Designing a minibinder against a putative gamma-glutamylcyclotransferase from Methanocella

Target sequence: MFNTIFVYGTLRDPDVLSRLLRRVPPMKPARVEGYRKYFDHDAGYPMAIKEKGSVIEGALMTGIGSRDLSTLDDYEGVRKGLYKRITVQVLPAGSKTPVEAFMYVKGSSGDL

Starting binder, 80 residues: DDDDDERDRETRRFIDIMHEARRQFSQLYLALRNGLSLEGIAGVSPEFAEALRAAIDDDDLVFYFYEEIIRLYIEAFLAQ

Backbone model:
Amino acid sequence: MFNTIFVYGTLRDPDVLSRLLRRVPPMKPARVEGYRKYFDHDAGYPMAIKEKGSVIEGALMTGIGSRDLSTLDDYEGVRKGLYKRITVQVLPAGSKTPVEAFMYVKGSSGDL
Amino acid sequence: DDDDDERDRETRRFIDIMHEARRQFSQLYLALRNGLSLEGIAGVSPEFAEALRAAIDDDDLVFYFYEEIIRLYIEAFLAQ
């Protein structure tokens, strides 16, 4: 089973991916509707939050197995509550048909 | 298996360094946002801090500076 992940921050960086996964998975431009990227003034780091009418531009990363997914969760601090991984509908560039993907968004402890 | 264990330790070390980079930026951002002393915030040049201060009310620029400090940590890690 391979997972698809929408990335909009440092997980787009090939050097980050190489260090985390020992490869750079395939990525293609994409967008997610209904979310806004912002810098959380109380937490002091970037967040994605649900916001009607907003869009985040990013990339769809594919070919992610369960071990790689666990590594990405550790990088995003999911077990510490910094970010949480949710499922969203994502529009690949040049497509009108959304695909289902994971995305990292504001976690519970990310409120401070 | 020995190679996998060594790779896992290196990956965990990288993750720890990136978490430290995030925490350092958060400390800098919050200090600038709240008018607090920058003393004790390691690894931040006065030029970077001044540029971030000027951009503090523009979330897109702040996000850009966040990604730049992460990039600097990556480059330092790779140079070792």
């Amino acid at each position: 089973m391979f997972n698809t992940i929408f990335v909009y921050g440092t997980l787009r960086d090939p050097d980050v991916l190489s260090r985390l996964l020992r490869r750079v998975p395939p990525m293609k431009p994409a967008r997610v509707e209904g979310y806004r990227k912002y810098f959380d003034h109380d937490a002091g780091y970037p967040m994605a939050i649900k916001e009607k009418g907003s869009v985040i531009e990013g990339a769809l990363m594919t070919g992610i197995g369960s071990r790689d997914l666990s590594t990405l969760d550790d990088y995003e601090g999911v077990r510490k509550g910094l970010y949480k991984r949710i499922t969203v509908q994502v529009l690949p560039a040049g497509s009108k048909t959304p695909v289902e993907a994971f995305m990292y968004v504001k976690g519970s402890s990310g409120d401070l | 298996d020995d190679d996998d264990d060594e790779r896992d330790r290196e990956t965990r070390r990288f993750i720890d360094i990136m978490h430290e980079a995030r925490r350092q930026f958060s400390q800098l951002y919050l200090a600038l946002r709240n008018g607090l002393s920058l003393e004790g915030i390691a690894g931040v040049s006065p030029e970077f801090a001044e540029a971030l201060r000027a951009a503090i009310d523009d979330d897109d620029l702040v996000f850009y500076f966040y990604e730049e400090i992460i990039r600097l940590y990556i480059e330092a890690f790779l140079a070792q």

The binder meets the target with its first and third helices. The first runs from target Val16, Arg19 and Leu20, past Asp74 and Tyr75, to Phe39, His41 and Gly44. The third also reaches target Phe39, along with Pro46, Thr10 and the charged Arg12, Asp13 and Asp15. All structures and shifts in binding here come from computation, not experiment. Each candidate makes changes to the parent, the best binder so far.

1. What does Phe25Tyr/Tyr66Phe/Ile70Phe do to the starting design? It is predicted to impair binding. All three positions keep their target partners, Phe66 adds target Tyr45, and binder Ser26 gains a hydrogen bond to the backbone of target Gly44. The contacts do not explain the decline, and the candidate is dropped.

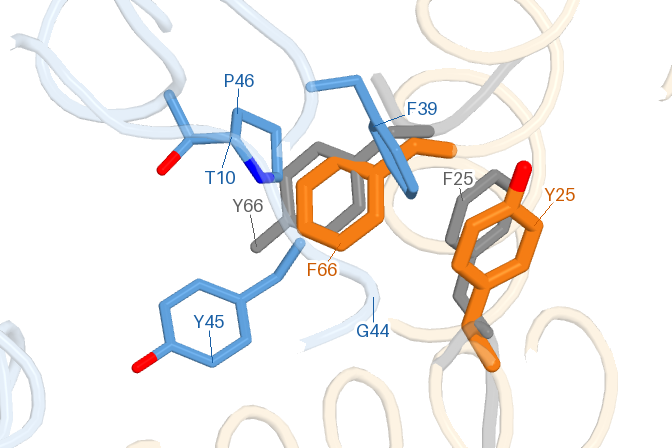
Tyr66Phe and Phe25Tyr near target Phe39, Tyr45 and Pro46, with old side chains gray, new ones orange and target residues blue. Throughout, dashed lines are the polar contacts of just the one model drawn; some don't hold up in repeat predictions, and the text doesn't count them.

2. How does Asp8Glu/Val62Asn compare? Predicted affinity is about level, so the parent stays. Glu8 loses the salt bridge that Asp8 makes with target Arg67, while Asn62 rests against target Phe39 as valine does. That bridge seems to contribute little.

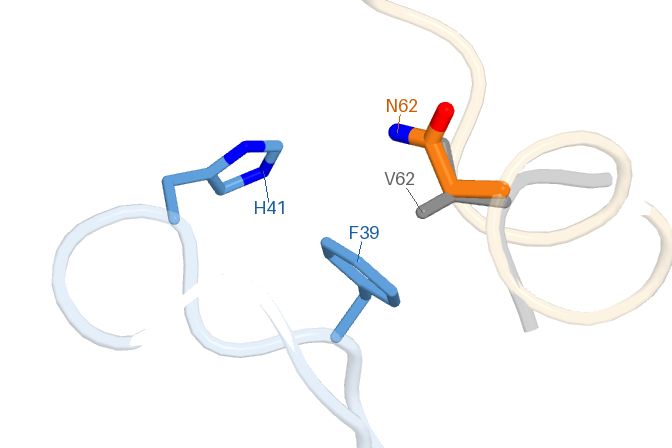
Val62Asn beside target Phe39 and His41.

3. What if two side chains shrink, with Val62Ala/Ile74Val? Predicted binding hardly moves, and neither change is kept. Ala62 still reaches target Phe39, and Val74 keeps target Asp15 but leaves Val16. Binder Arg71 loses its salt bridges to target Asp13 and Asp15 with no evident net cost.

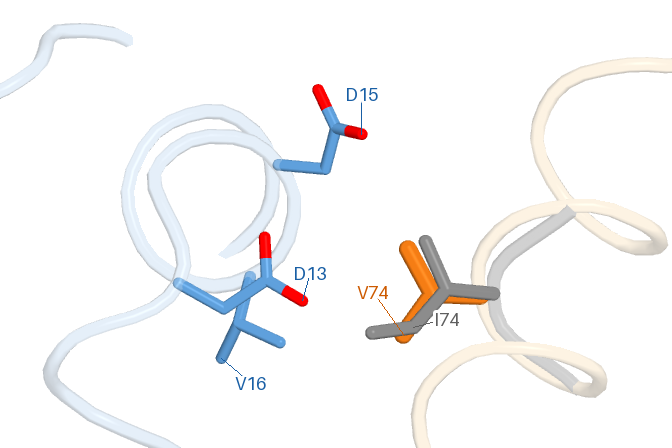
Ile74Val beside target Asp13, Asp15 and Val16.

4. How does Ile15Glu/Phe63Tyr/Glu67Leu fare? Predicted affinity falls, and the parent stands. Glu15 gives up target Tyr75 and brings a negative charge close to target Asp74. Tyr63 loses target Lys37, and Leu67 cannot form the salt bridge with target Arg12. Charge repulsion and the lost pairing are plausible causes, though neither is tested alone.

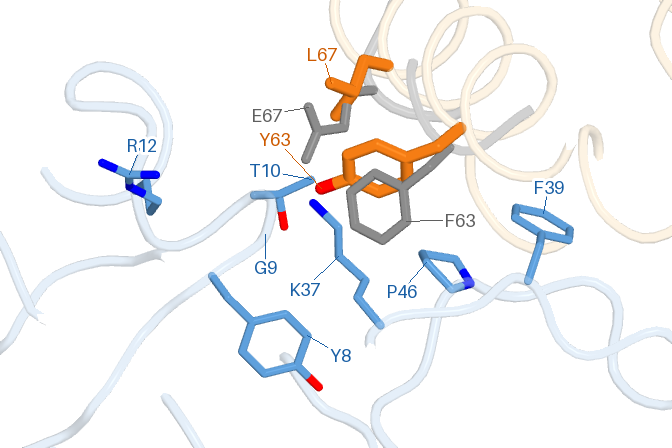
Phe63Tyr and Glu67Leu near target Arg12, Lys37 and Pro46.

5. What follows from Thr11Ile/Val62Leu/Leu78Ile? This candidate is predicted to bind better and becomes the parent. Ile11 forgoes threonine's hydrogen bonds to target Arg22 and the Arg19 backbone but stays against Leu20. Leu62 keeps target Phe39, and Ile78 keeps target Asp15 while leaving Arg19. More hydrophobic surface against Leu20 or Phe39 may help, but the credit belongs to the set.

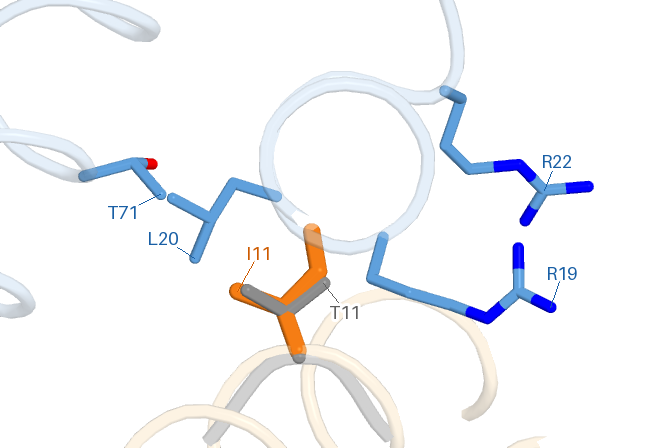
Thr11Ile among target Arg19, Leu20 and Arg22.

6. Does Leu30His make a difference? It leaves predicted binding much the same and is not adopted. Leucine only grazes the target, whereas histidine lies against target Asp42 and hydrogen-bonds to its backbone. An exposed hydrogen bond often gains little, because it replaces one with water.

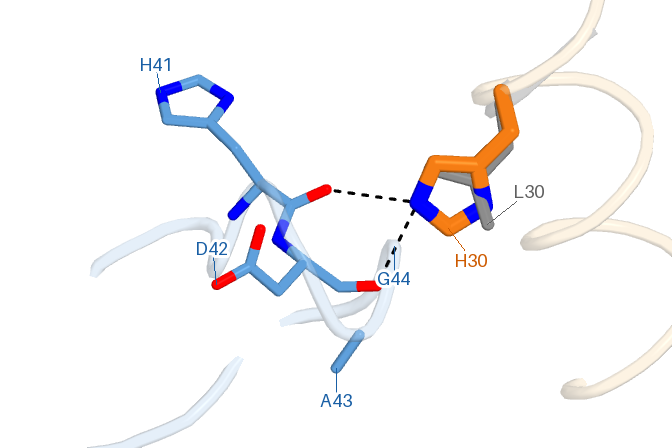
Leu30His beside target His41, Asp42 and Ala43.

7. What about two amides, Ile11Gln/His19Asn? They are predicted to destabilize the complex and are discarded. Gln11 trades packing against target Leu20 for a bond to its backbone and contact with Thr71. The shorter Asn19 loses histidine's hydrogen bonds to the backbone of target Asp74 and Tyr75. Either change could be responsible.

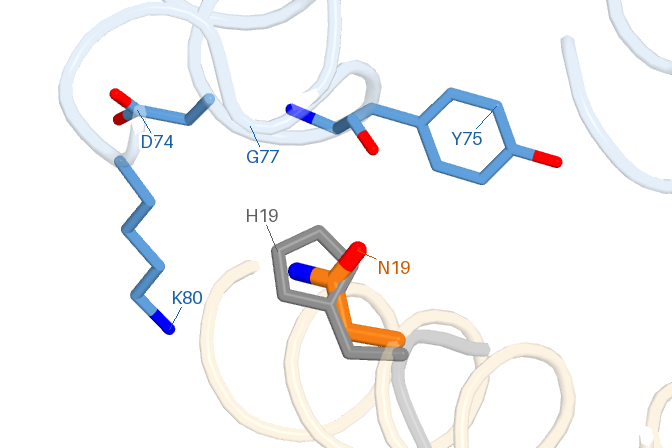
His19Asn near target Asp74, Tyr75 and Lys80.

8. How does the site respond to Ile11Trp? The candidate is predicted to bind worse, so isoleucine stays. Despite its size, tryptophan only brushes target Arg19, Leu20 and Thr71, and the packing against Leu20 is gone. The broad, rigid ring probably cannot settle where isoleucine does.

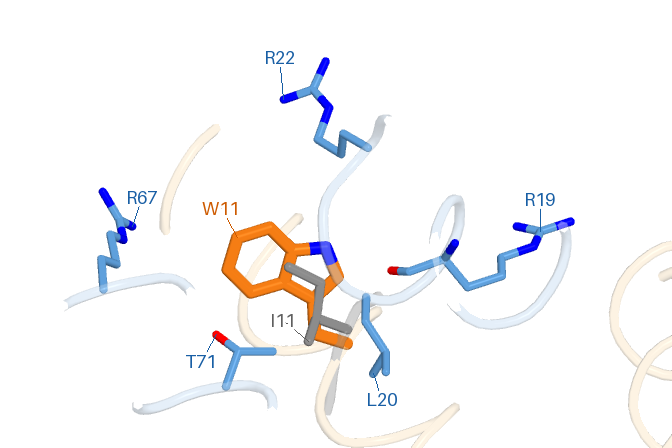
Ile11Trp near target Arg19, Leu20 and Thr71.

9. What comes of Phe14Leu/Ile15Thr/Tyr29Phe? Predicted affinity falls sharply, and the parent is retained. Leu14 loses target Val16, and Thr15 scarcely reaches target Leu20, Asp74 and Tyr75, all of which isoleucine covers. Phe29 keeps tyrosine's partners, so the thinner packing at 14 and 15 is the likelier cause.

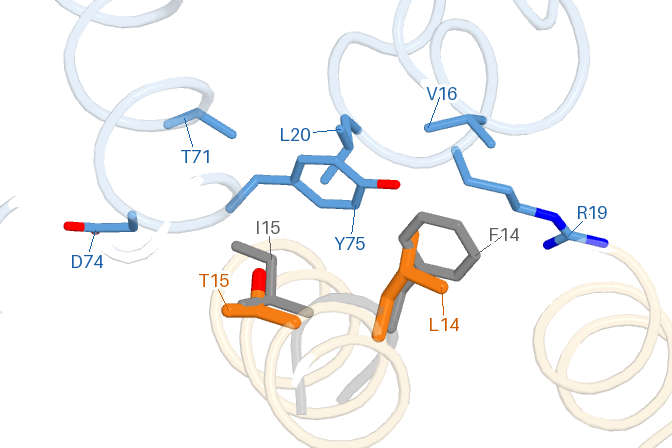
Phe14Leu and Ile15Thr facing target Val16, Leu20, Asp74 and Tyr75.

10. What happens when a ring gives way to a branched chain, in Phe63Ile? The change is predicted to improve binding and is carried forward. Both side chains touch target Lys37, Tyr38, Phe39 and Pro46. Elsewhere, binder Ser26 gains a bond to the backbone of target Gly44, and binder Asp59 settles against target His41, so the smaller residue may let the helices seat more closely.

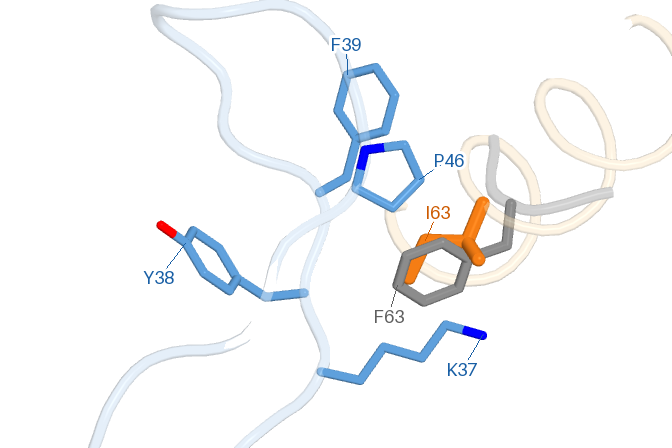
Phe63Ile against target Lys37, Tyr38, Phe39 and Pro46.

11. Does Ala42Pro matter? Predicted binding is essentially unchanged, and alanine remains. Proline restricts the backbone, but this position lies in a binder loop where neither residue makes lasting contact with the target.

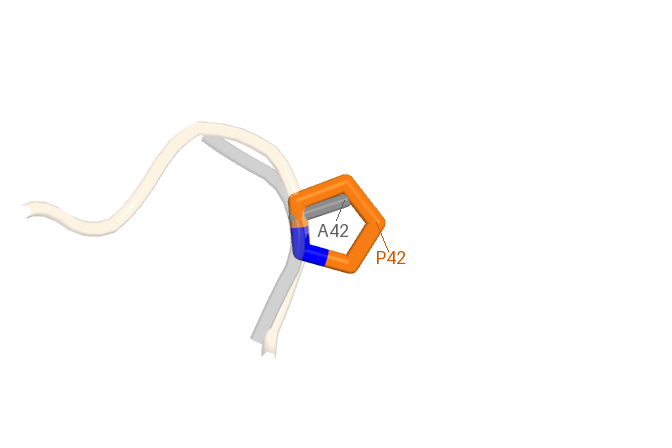
Ala42Pro, with no target residue near enough to draw.

12. Where does Arg33Met/Ile74Val lead? Predicted affinity stays near that of the parent, which is kept. Met33 abandons arginine's contacts with target His41 and its salt bridge with Asp42. Position 74 shifts from target Val16 to Asp15, and binder Arg71 again loses its bridges. These charge pairs appear dispensable.

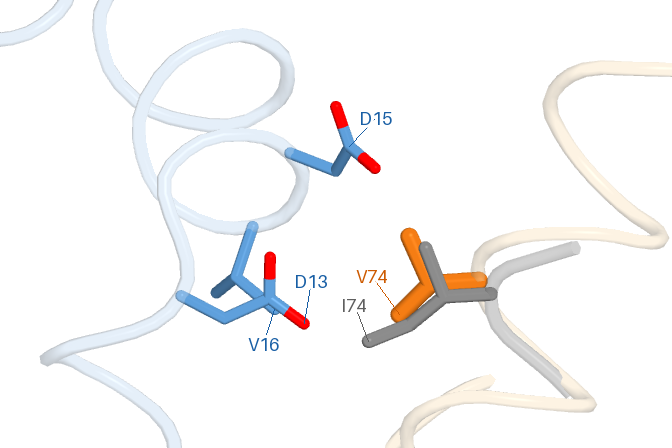
Ile74Val near target Asp13, Asp15 and Val16.

13. What is the effect of Ser26Lys/Ile74Leu? The complex is predicted to be about as stable, so the parent continues. Lys26 reaches target Tyr45 and forms a salt bridge with Asp111, but loses serine's hold on Gly44. Leu74 touches target Asp15 in place of Val16. Gains and losses may cancel.

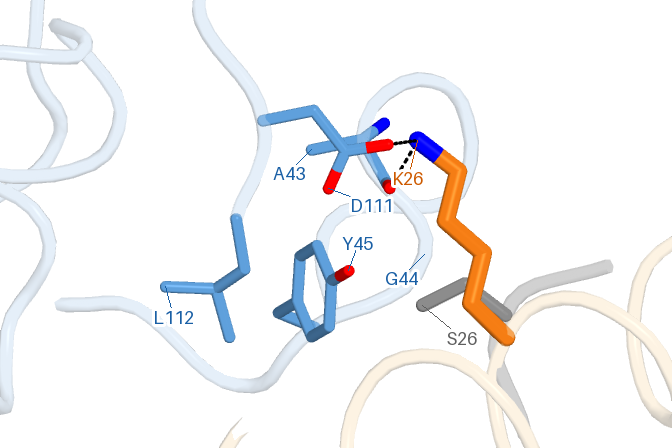
Ser26Lys near target Gly44, Tyr45 and Asp111.

14. How do two threonines perform, in Ile15Thr/Tyr29Thr? They are predicted to impair binding and are set aside. Thr15 again falls short of target Leu20, Asp74 and Tyr75, while Thr29 keeps target Phe39 but loses His41 and Gly44. Both candidates carrying Thr15 decline, although both also alter position 29.

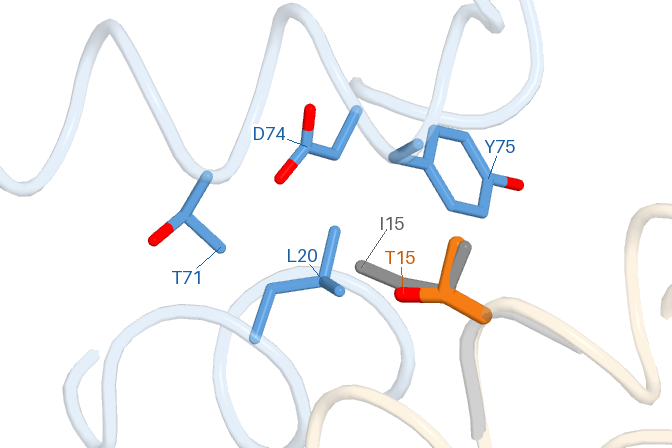
Ile15Thr facing target Leu20, Asp74 and Tyr75.

15. What do two added hydroxyls bring, in Phe25Tyr/Ile74Thr? The pair is predicted to stabilize the complex, giving a new parent. Tyr25 stays on target Phe39, and Thr74 touches target Asp15 as well as Val16. Binder Arg22 gains target Leu82 and binder Ile78 gains target Arg19, while the Arg71 bridges disappear. A small polar residue may suit the edge of Asp15, but neither change is isolated, and Tyr25 also appears in the rejected first candidate.

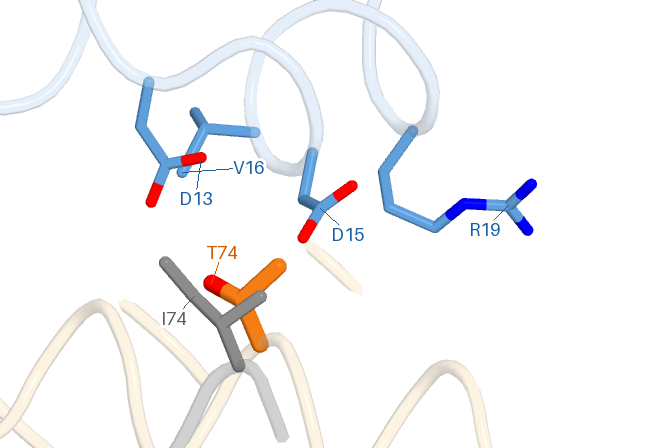
Ile74Thr beside target Asp15, Val16 and Arg19.

16. How does Tyr29Ser/Ile63Val/Glu67Thr turn out? It is predicted to bind far worse and goes no further. Ser29 loses target His41 and Gly44, Val63 loses target Lys37 and Tyr38, and Thr67 loses the salt bridges with target Arg12 and Lys37. Removing packing and charge pairing together probably compounds the cost.

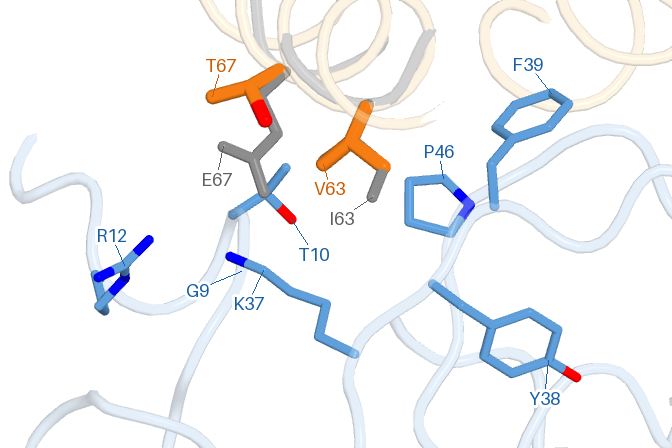
Ile63Val and Glu67Thr near target Arg12, Lys37, Tyr38 and Phe39.

17. What if charges are rearranged, with Glu10Gln/Ile11Lys/Glu67Asp? Predicted affinity holds roughly steady, and the parent is unchanged. Position 10 has little contact to lose. Lys11 leaves target Leu20 but lies along Thr71 and hydrogen-bonds to it, which may compensate. Asp67 loses target Lys37 yet keeps Arg12, perhaps the more useful partner.

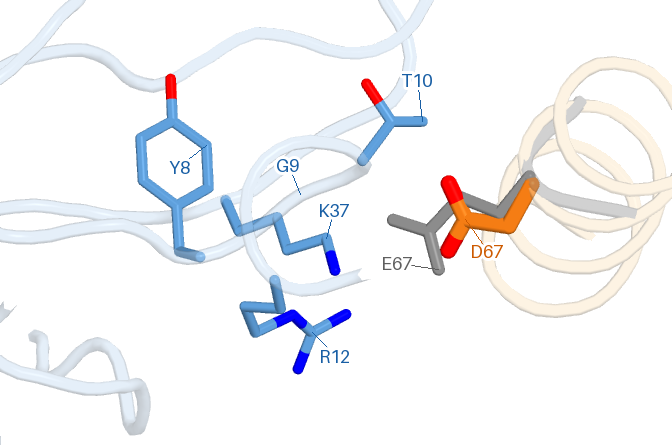
Glu67Asp near target Arg12 and Lys37.

18. And what of Glu10Asn/His19Gln/Leu62Glu? Predicted affinity falls, so the parent stays. Asn10 makes no lasting target contact. Gln19 still bonds to target Lys80 and the Asp74 backbone, but loses the Tyr75 bond and the packing against Lys80. Glu62 bonds to target His41, while binder Asp59 loses that bond and its contact with target Phe39. The missing histidine ring or the new charge against Phe39 could account for the result.

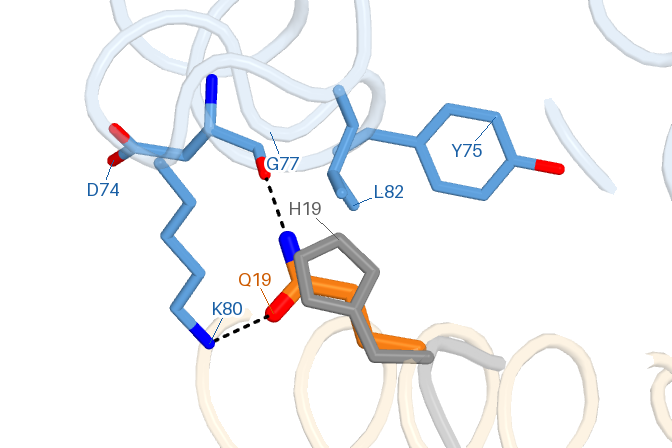
His19Gln near target Asp74, Tyr75 and Lys80.

The best design overall is candidate 15, which carries Thr11Ile/Phe25Tyr/Val62Leu/Phe63Ile/Ile74Thr/Leu78Ile and is predicted to bind far better than the start.

Final sequence: DDDDDERDREIRRFIDIMHEARRQYSQLYLALRNGLSLEGIAGVSPEFAEALRAAIDDDDLLIYFYEEIIRLYTEAFIAQ

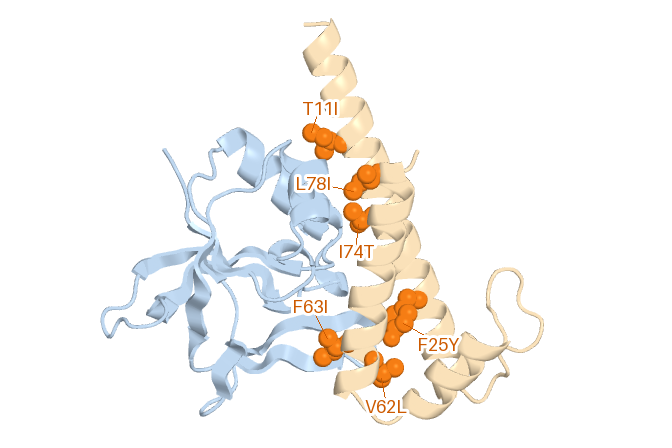
The whole final complex, with the target pale blue, the binder pale orange and side chains that differ from the start as orange spheres.

The predictions favor hydrophobic cover for target Val16, Leu20 and Tyr75, supplied by binder Ile11, Phe14, Ile15 and Met18, with His19 bonding to the nearby target backbone. Around target Phe39 and Pro46, they favor aromatic residues at binder positions 25, 29 and 66, leucine at 62 and isoleucine at 63, the only gain traced to a single change. They also favor an acid at binder 67 facing target Arg12, and threonine at 74 when paired with Tyr25.

Binder positions 8, 26, 30, 33 and 42 accept the replacements tried, and an extra polar contact does not reliably raise predicted affinity. The predictions argue against tryptophan at binder 11 and, less certainly because the changes come in groups, against shrinking 14, 15 or 29, replacing His19 with an amide, placing an acid at 15 or 62, or removing the negative charge at 67.